Sequential mutation of an antibody Fv against the bacterial sulfur carrier ThiS

The target was the bacterial thiamine biosynthesis protein ThiS, a small sulfur carrier with a ubiquitin-like fold. The binder was an antibody Fv, a heavy chain (H:) paired with a light chain (L:). Every structure and every binding outcome described here was computed by a model; none was measured, and whether any of these designs binds in reality is unknown. In each round, mutations were made on the best design so far, called the template, and a variant became the new template only if it was predicted to bind better. Residues are numbered sequentially along each chain as shown.

Target sequence: MILTINGERHDFEGPLTVASLLVKLGFDPQKLAVEHNLEIVRRSAYDATEVQDGDTLELVQFVGGG

Starting design: VH: QVQLVQSGAEVKKPGSSVKVSCKASGGTFSFDRVSWVRQAPGQGLEWMGWIFPGLGRTNYAQKFQGRVIITADESSNTAYMELNSLKSEDTAVYYCAKRDAYDWNNPEGGSVYYLNIWGQGTMVTVSS VL: DIVLTQTPLSLPVSLGDQASISCRSSQSLLSSNGNTFFHWYLQKPGQSPKLLIYKVSNRFSGVPDRFSGSGSGTDFTLKISRVEAEDLGVYFCSQVDLPPSITFGAGTKLELK

Here is the predicted structure of the unmutated complex.
């Protein structure tokens, strides 16, 4: 499946959830915000949120003590 | 809550450039897009583009591609819109706008992308 | 590019009237996920726009229940059940495409007869 992540095209074999995508990308789910197709995904929903071909995601890491 | 405060009104000659600032107070730009929208007198709203400061990315409306430059300074929580080669039809109020900050500690209410926080607007007049 | 066409462009009313504003999209706004990022804004004279309705039919916080949105695909409607003086101004429909870009309708001016 083809995903646009932070404005760049990525090719993955599916099926994926937001949770499994973050594992493949090496992100700590506690240290970022996820926008999936213009909606912010709650962390409790990462395992239940399916990612589909053509989807757009923005992955934003938190910086510093905030 | 976040407030957006813009720079003051400007009068410009055709062929010149303008740079409008948009400062966030009570919050930060870093984790979402800041859009620029203009409105000519008596006319509708026209989206110009956005910047996503935390990701360093921009997207410009086709009409403004090549004339608009949108930048941000995260250390000062300020976004900028520069419009070059000004013409009389660029006379408008220029707004910055963004989505409200998402509260990661509140499990209710997904944060749908819309523009619910607007600056006060900056009048730019282009006259020969 | 997606074009949003609002009708009417001007809607004269008396206070207490029902009002209905239409917005038509040149393309279906149903995303592959079943979402529709279609919104309504109100701009009162001398003010910045304010969000009223998001994702077709959801009232934004603080918006009175006399406002309702409906529609799907290419046809969308904003209704006001009983117009009050504070409702006067210009209504804009809006959509967000993917990758994110924004389109506004030309606006509908709600004004007294």
């Amino acid at each position: 499946m083809i995903l646009t992540i932070n404005g760049e095209r990525h090719d993955f074999e599916g099926p994926l959830t937001v949770a499994s995508l973050l594992v493949k990308l090496g992100f700590d789910p506690q240290k970022l915000a996820v926008e999936h197709n213009l909606e912010i995904v709650r962390r409790s929903a990462y395992d239940a949120t399916e990612v589909q071909d053509g989807d757009t995601l923005e992955l934003v890491q938190f910086v510093g003590g905030g | 809550q976040v407030q957006l405060v813009q720079s003051g009104a400007e009068v410009k000659k055709p062929g010149s450039s303008v740079k409008v600032s948009c400062k966030a107070s009570g919050g930060t730009f870093s984790f979402d897009r800041v859009s620029w929208v203009r409105q000519a007198p008596g006319q509708g709203l026209e989206w110009m583009g956005w910047i996503f400061p935390g990701l360093g990315r921009t997207n410009y409306a086709q009409k403004f591609q090549g004339r608009v430059i949108i930048t941000a300074d995260e250390s000062s929580n300020t976004a900028y819109m520069e419009l070059n080669s000004l013409k009389s039809e660029d006379t408008a109020v220029y707004y910055c706008a963004k989505r409200d900050a998402y509260d990661w500690n509140n499990p209710e209410g997904g944060s749908v992308y819309y523009l619910n926080i607007w600056g006060q607007g900056t009048m730019v007049t282009v006259s020969s | 590019d997606i074009v949003l066409t609002q009708t009417p462009l001007s809607l004269p009313v008396s206070l207490g009237d029902q009002a209905s504003i239409s917005c038509r999209s040149s393309q279906s706004l149903l995303s592959s996920n079943g979402n529709t990022f279609f919104h309504w804004y109100l701009q009162k004279p001398g003010q910045s726009p304010k969000l009223l309705i998001y994702k077709v039919s959801n009232r934004f916080s603080g918006v009175p229940d006399r406002f309702s949105g409906s529609g799907s695909g290419t046809d969308f409607t904003l209704k006001i059940s009983r117009v009050e003086a504070e409702d006067l101004g210009v209504y804009f429909c809006s959509q967000v495409d993917l990758p994110p870009s924004i389109t506004f309708g030309a606006g509908t001016k709600l004004e007294l007869k």

In the starting model, both chains met a target surface that mixed acidic and greasy residues. H:Arg33 formed salt bridges with target Glu35 and Glu58, H:Arg57 with Glu58, H:Arg99 with Glu35, and L:Lys55 with Glu39. H:Phe31, H:Phe52, H:Leu55 and H:Trp104 covered the greasy side, chiefly target Val60 and Phe62. In the long CDR-H3 loop, the backbones of H:Ser111 and H:Tyr113 hydrogen-bonded to those of target Ile40 and Leu38. The light chain closed over Leu38 with L:Phe37, L:Val96, L:Leu98 and L:Pro100. One feature looked unfavorable: H:Asp32 lay close to Glu35, which has the same charge.

The first round placed H:R33Y and H:Y113I on the binder, and predicted binding went down sharply against the template. H:Arg33 had bridged Glu35 and Glu58, while H:Tyr113 had paired with Leu38 through its backbone and rested its ring there. The variant could not be placed reliably, so its new contacts cannot be described. Tyrosine has no positive charge to offer two glutamates, which probably contributed, but the two mutations were not separated.

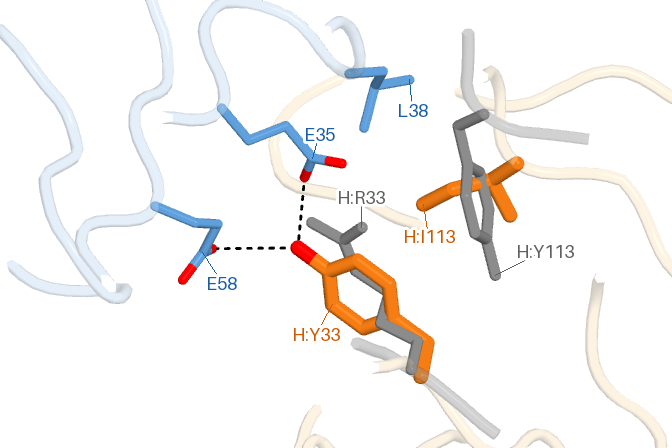
Close-up of H:R33Y and H:Y113I near target Glu35, Leu38 and Glu58, with the old side chains in gray, the new ones in orange and the target's residues in blue. In every panel, a dashed line is a polar contact in that particular model; the text counts only contacts that most of the models share.

The H:R33T, H:R99K variant was built from the same template. Toward the target, it was predicted to be much the weaker binder. Both arginines had bridged Glu35, and H:Arg99 had also lain against Ile40. Again the model gave no dependable placement. Lysine keeps the positive charge at position 99 whereas threonine removes it at 33, so the loss at 33 may have mattered more, though the pair was tested only together.

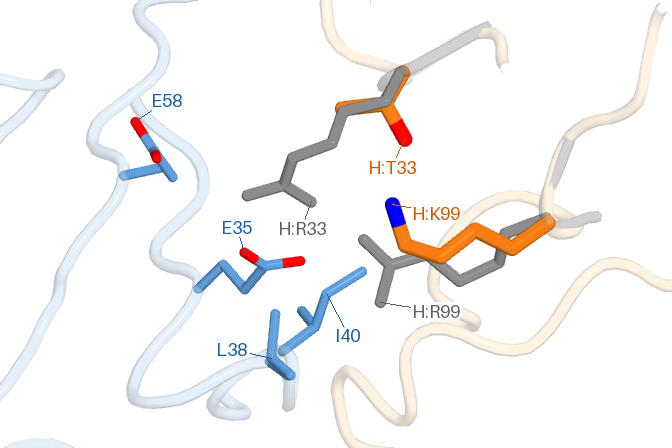
Close-up of H:R99K and H:R33T, with the variant laid onto the earlier design's pose, near target Glu35, Leu38, Ile40 and Glu58.

With H:N106D and L:F37H installed, the binder was predicted to prove superior, and both mutations were carried into the new template. H:Asn106 had made no steady contact, and H:Asp106 only grazed target Arg42. L:Phe37 had lain on Leu38 and Glu39; L:His37 kept both contacts and added a side-chain hydrogen bond to the backbone of Asn37. A polar ring that can both stack and hydrogen-bond plausibly suited this spot, although the gain belonged to the pair.

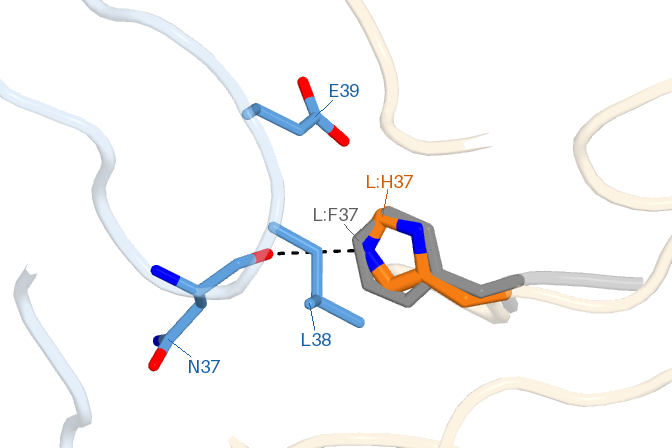
Close-up of L:F37H near target Asn37, Leu38 and Glu39.

The next round combined H:R33H, H:W104D, H:G109T and L:H37Y. Binding strength for this variant was predicted to be far lower than for the template, which stayed in place. H:His33 made only slight contact with Glu35, and the salt bridges were gone. H:Trp104 had covered Ala33, Ile40 and Phe62, but H:Asp104 merely approached Arg42. H:Thr109 lost a marginal contact with Arg42, and the backbone hydrogen bond from H:Pro107 to Arg42 disappeared, as did the contact of L:Leu98 with Thr56. L:Tyr37, by contrast, kept its predecessor's contacts and added a hydrogen bond to Glu39. The damage therefore more likely arose in the heavy chain, where a small charged side chain had replaced a large greasy one.

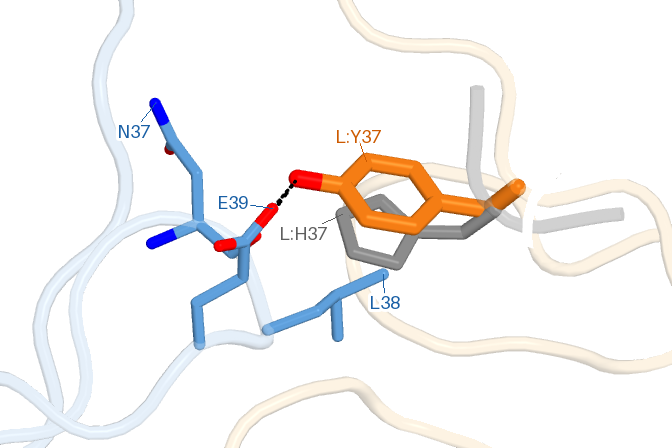
Close-up of L:H37Y near target Asn37, Leu38 and Glu39.

H:F31L and H:N105F were then made on the binder, and predicted binding went up against the template. Both were carried forward. H:Phe31 had rested on Val60 and Phe62; the smaller H:Leu31 kept both and also reached Ala33. H:Asn105 had made only marginal contact with Arg43, whereas H:Phe105 lay against Phe62. Added greasy contact is a reasonable explanation, but the model did not show which mutation contributed more.

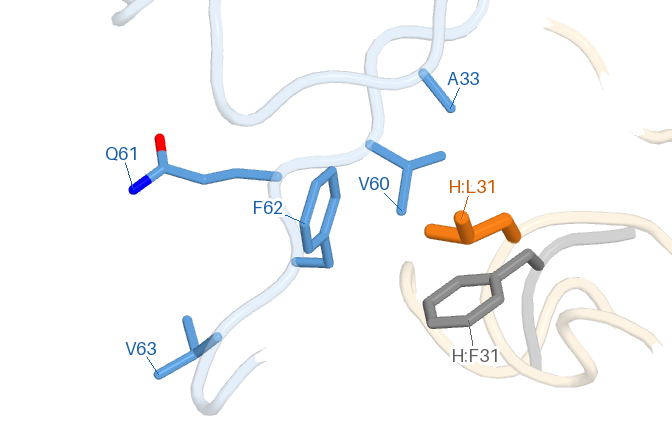
Close-up of H:F31L near target Ala33, Val60, Gln61, Phe62 and Val63.

A light-chain variant carrying L:K55F, L:V96K, L:L98F and L:P100A was built from the new template. Toward the target, it was predicted to be by far the weaker binder. L:Lys55 had bridged Glu39, while L:Val96, L:Leu98 and L:Pro100 had all covered Leu38, with L:Leu98 also touching Thr56. No trustworthy pose emerged. The set removed a charge that had a partner and placed another, at position 96, where the contact had been greasy; either change could have hurt.

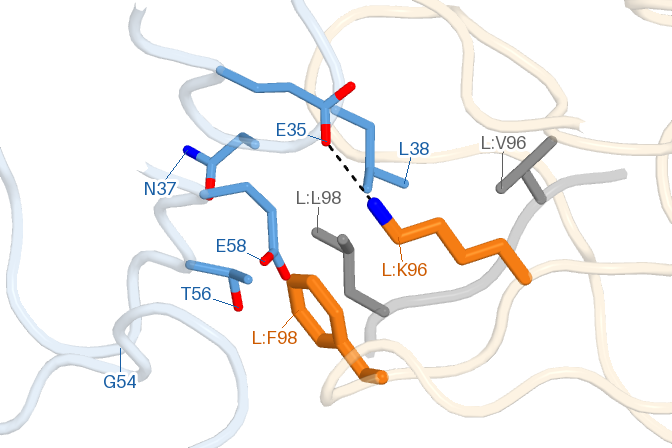
Close-up of L:L98F and L:V96K near target Glu35, Asn37, Leu38, Gly54, Thr56 and Glu58.

With H:F105Y and H:S111D installed, the binder was predicted to prove greatly inferior. H:Phe105 had lain on Phe62, and H:Ser111 had paired with Ile40 backbone to backbone. The variant's contacts could not be read with confidence. Tyrosine is a modest change from phenylalanine, so suspicion falls on the aspartate, which brought negative charge to a region already containing Glu35 and Glu39.

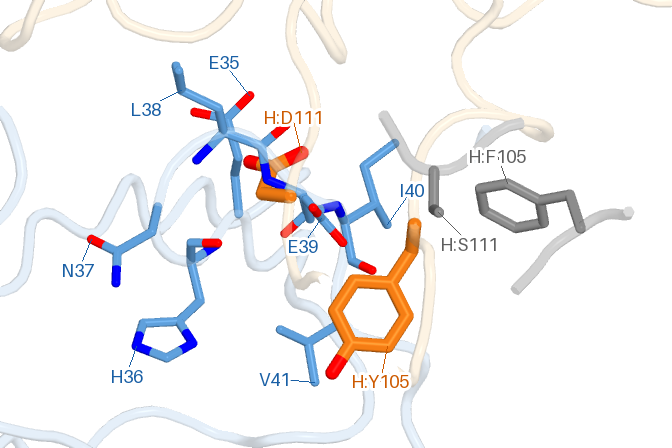
Close-up of H:S111D and H:F105Y, with the variant laid onto the earlier design's pose, near target Glu35 to Val41.

For the variant with H:L31S and H:G109V, binding strength was predicted to be lower than for the template. H:Ser31 kept only a faint contact with Val60, having lost Ala33 and Phe62. H:Gly109 had hydrogen-bonded to Arg42 through its backbone, and H:Val109 made no steady contact. H:Pro107 gained contacts with Ile40 and Arg42, but H:Leu55 lost Glu58 and H:Arg99 lost its hydrogen bond to the backbone of Leu38. Serine is probably too small and polar to fill the greasy patch that leucine had covered.

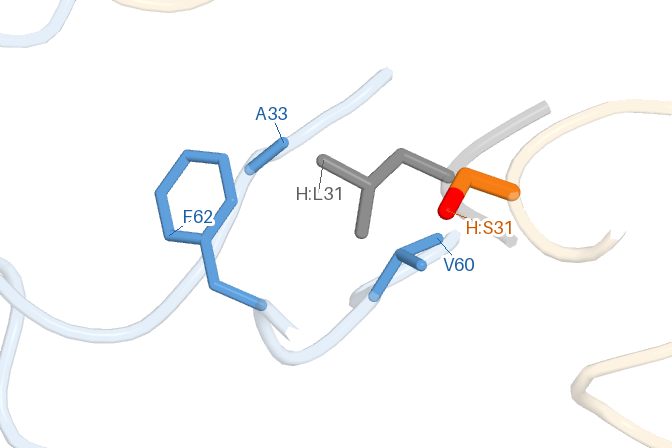
Close-up of H:L31S near target Ala33, Val60 and Phe62.

H:L31E and H:V112Q were made on the unchanged template, and predicted binding went down by a large margin. H:Glu31 retained only Phe62 of leucine's three contacts, and H:Gln112 lost the contact that H:Val112 had made with Glu39. The whole pose shifted: H:Phe52 moved from Glu58 to Phe62, H:Trp104 reached Glu35 and Val60, and H:Leu55 let go of Asn6. A charged side chain was likely a poor match for the greasy surface at position 31, though glutamine may have added to the loss.

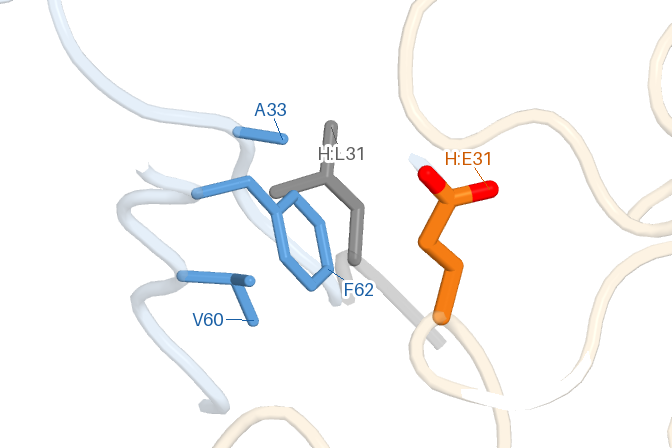
Close-up of H:L31E near target Ala33, Val60 and Phe62.

The H:L31F, H:R33M variant was also built from this template. Toward the target, it was predicted to be much the weaker binder. The first mutation restored the starting residue at 31; the second removed the arginine that bridged Glu35 and Glu58. The variant's pose was too uncertain to interpret. Because the starting design had carried phenylalanine at 31, the uncharged methionine was the likelier cause.

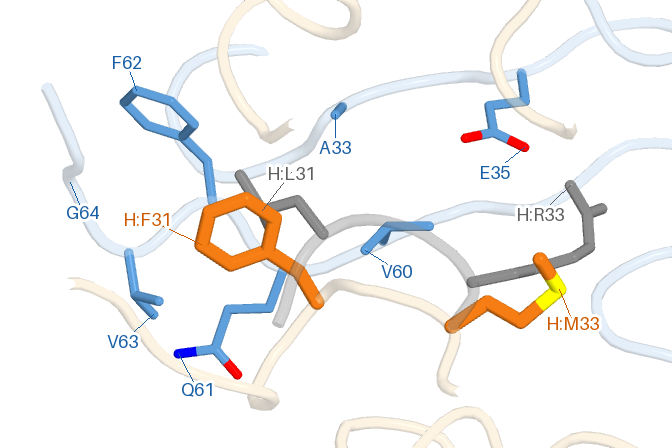
Close-up of H:L31F and H:R33M near target Ala33, Glu35, Val60, Gln61, Phe62, Val63 and Gly64.

With H:R57G and H:D106E installed, the binder was predicted to prove strongly inferior. H:Arg57 had bridged Glu58, lain against Asn6 and hydrogen-bonded to that residue's backbone; H:Asp106 had only grazed Arg42. No reliable pose was obtained. Glycine has no side chain with which to replace any of the arginine's contacts, whereas aspartate to glutamate keeps the charge, so the first mutation probably dominated.

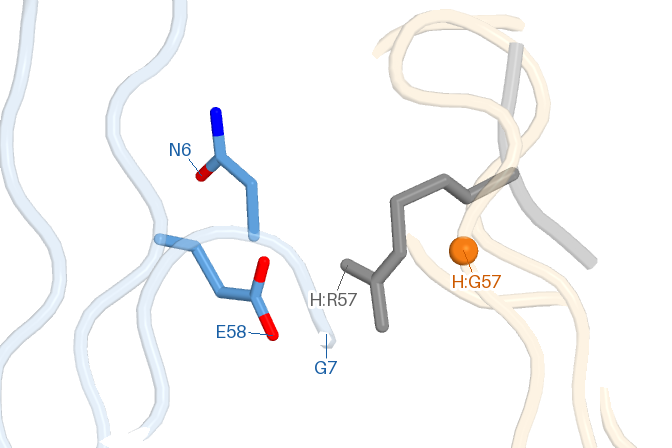
Close-up of H:R57G near target Asn6, Gly7 and Glu58.

Next came H:D106T with L:D97E. Binding strength for this variant was predicted to be about level with the template's, and the template was kept. H:Thr106 lost the slight contact with Arg42, and L:Glu97 stayed as marginal to Leu38 as L:Asp97 had been. Both positions sat at the edge of the interface, which probably explains why little changed.

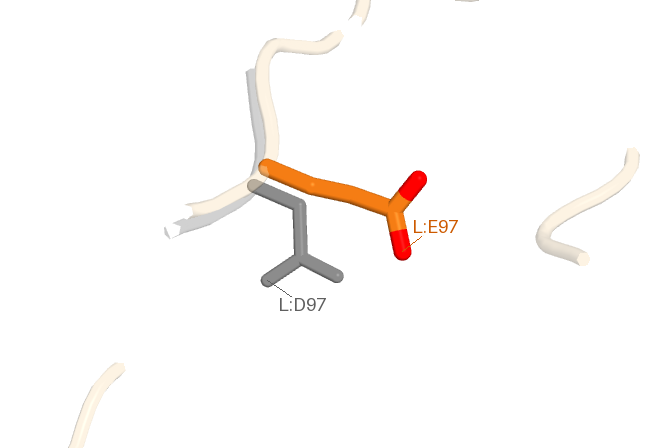
Close-up of L:D97E, where no target residue is close enough to be drawn.

H:L55D and H:Y113I were then placed on the binder, and predicted binding fell far below the template. H:Leu55 had touched Asn6, Glu58 and Val60, while H:Asp55 made no steady contact. H:Ile113 still lay on Leu38 and also reached Glu35, but the backbone pairing with Leu38 was gone. H:Leu31 also lost Ala33. Aspartate could neither replace the greasy contact nor complement nearby Glu58, although the lost pairing at 113 may have cost as much.

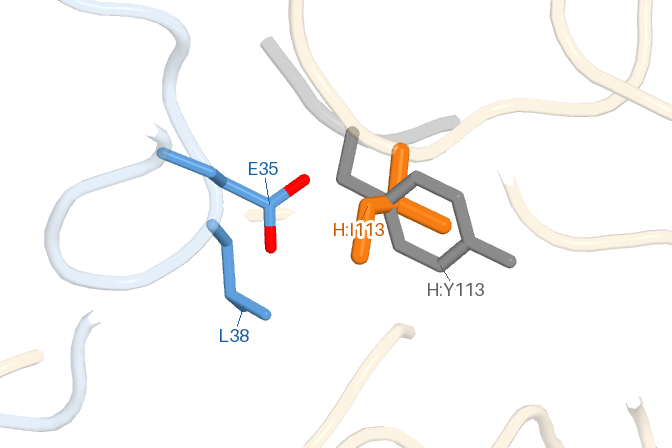
Close-up of H:Y113I near target Glu35 and Leu38.

The following variant, with H:V112S, H:Y114R, L:L29M and L:P100A, was built from the same template. Toward the target, it was predicted to be the stronger binder, and all four mutations were carried forward. H:Val112 had rested on Glu39; H:Ser112 hydrogen-bonded to it instead. Positions H:114 and L:29 made no steady contact before or after, and L:Ala100 touched Leu38 more lightly than proline had. Elsewhere, L:Ser32 gained hydrogen bonds to Asn37 and Asp55, and L:Asn35 settled against Glu39. The new polar contacts probably helped, but the gain cannot be assigned to one mutation.

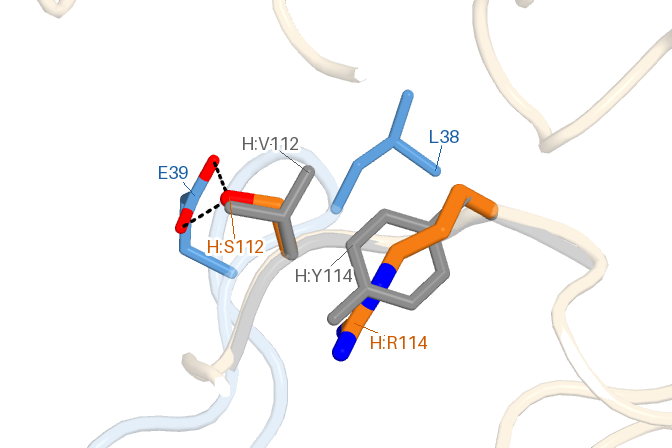
Close-up of H:V112S and H:Y114R near target Leu38 and Glu39.

With H:S112R and L:A100N installed on that design, the binder was predicted to prove far inferior. H:Arg112 only brushed Glu39, losing serine's hydrogen bond despite its opposite charge. L:Asn100 regained firmer contact with Leu38, H:Pro107 hydrogen-bonded to Arg42 through its backbone, and L:His37 again bonded to the backbone of Asn37 and lay on Glu39. Against these gains, H:Leu31 lost Ala33 and L:Leu98 lost Thr56. Arginine's bulk may have been hard to accommodate, but the contacts do not fully account for so large a drop.

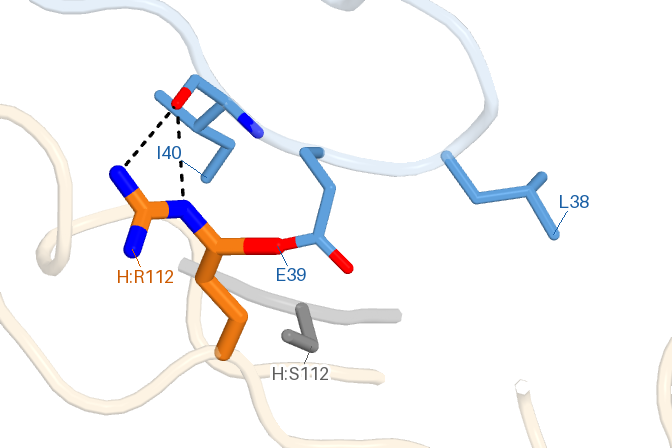
Close-up of H:S112R near target Leu38, Glu39 and Ile40.

The overall best was therefore the variant carrying H:V112S, H:Y114R, L:L29M and L:P100A on top of the earlier H:F31L, H:N105F, H:N106D and L:F37H. It was predicted to bind far better than the starting design, in a confidently modelled pose.

Final design: VH: QVQLVQSGAEVKKPGSSVKVSCKASGGTFSLDRVSWVRQAPGQGLEWMGWIFPGLGRTNYAQKFQGRVIITADESSNTAYMELNSLKSEDTAVYYCAKRDAYDWFDPEGGSSYRLNIWGQGTMVTVSS VL: DIVLTQTPLSLPVSLGDQASISCRSSQSMLSSNGNTHFHWYLQKPGQSPKLLIYKVSNRFSGVPDRFSGSGSGTDFTLKISRVEAEDLGVYFCSQVDLPASITFGAGTKLELK

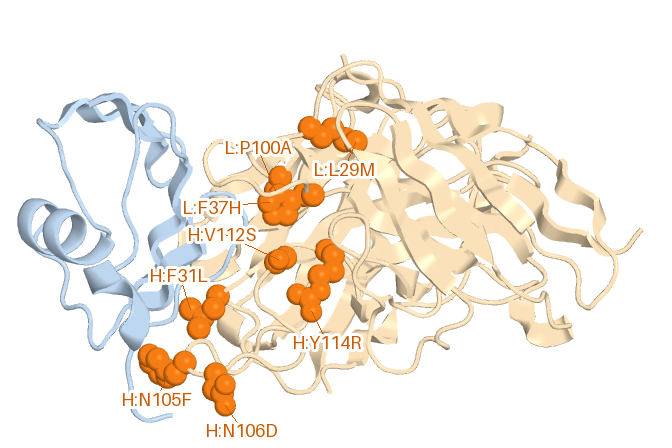
The whole final complex, with the target in pale blue, the binder in pale orange and the side chains that differ from the start as orange spheres.

Taken together, the predictions favored a binder that answers the acidic residues of ThiS with positive charge and covers its greasy patch with greasy side chains. Arginine at H:33, facing Glu35 and Glu58, had the most consistent support: tyrosine, threonine, histidine and methionine each appeared in a variant predicted to be far worse, though always alongside other mutations. Arginine at H:57 and H:99 and lysine at L:55 are best kept for similar reasons, on thinner evidence.

Near Ala33, Val60 and Phe62, the predictions favored leucine at H:31, with leucine at H:55 and tryptophan at H:104 also worth keeping. Around Leu38, L:Val96 and L:Leu98 supplied greasy contact, and H:Tyr113 was best retained, since isoleucine there accompanied two large losses. At H:112, a small polar serine facing Glu39 looked better suited than glutamine or arginine, and at L:37 a ring that can also hydrogen-bond looked suitable. H:106 appeared tolerant.

The clearest thing to avoid was new negative charge within the interface: acidic residues at H:31, H:55, H:104 and H:111 all appeared in variants predicted to be far worse. None was tested alone, so each remains a strong suspicion rather than an isolated effect.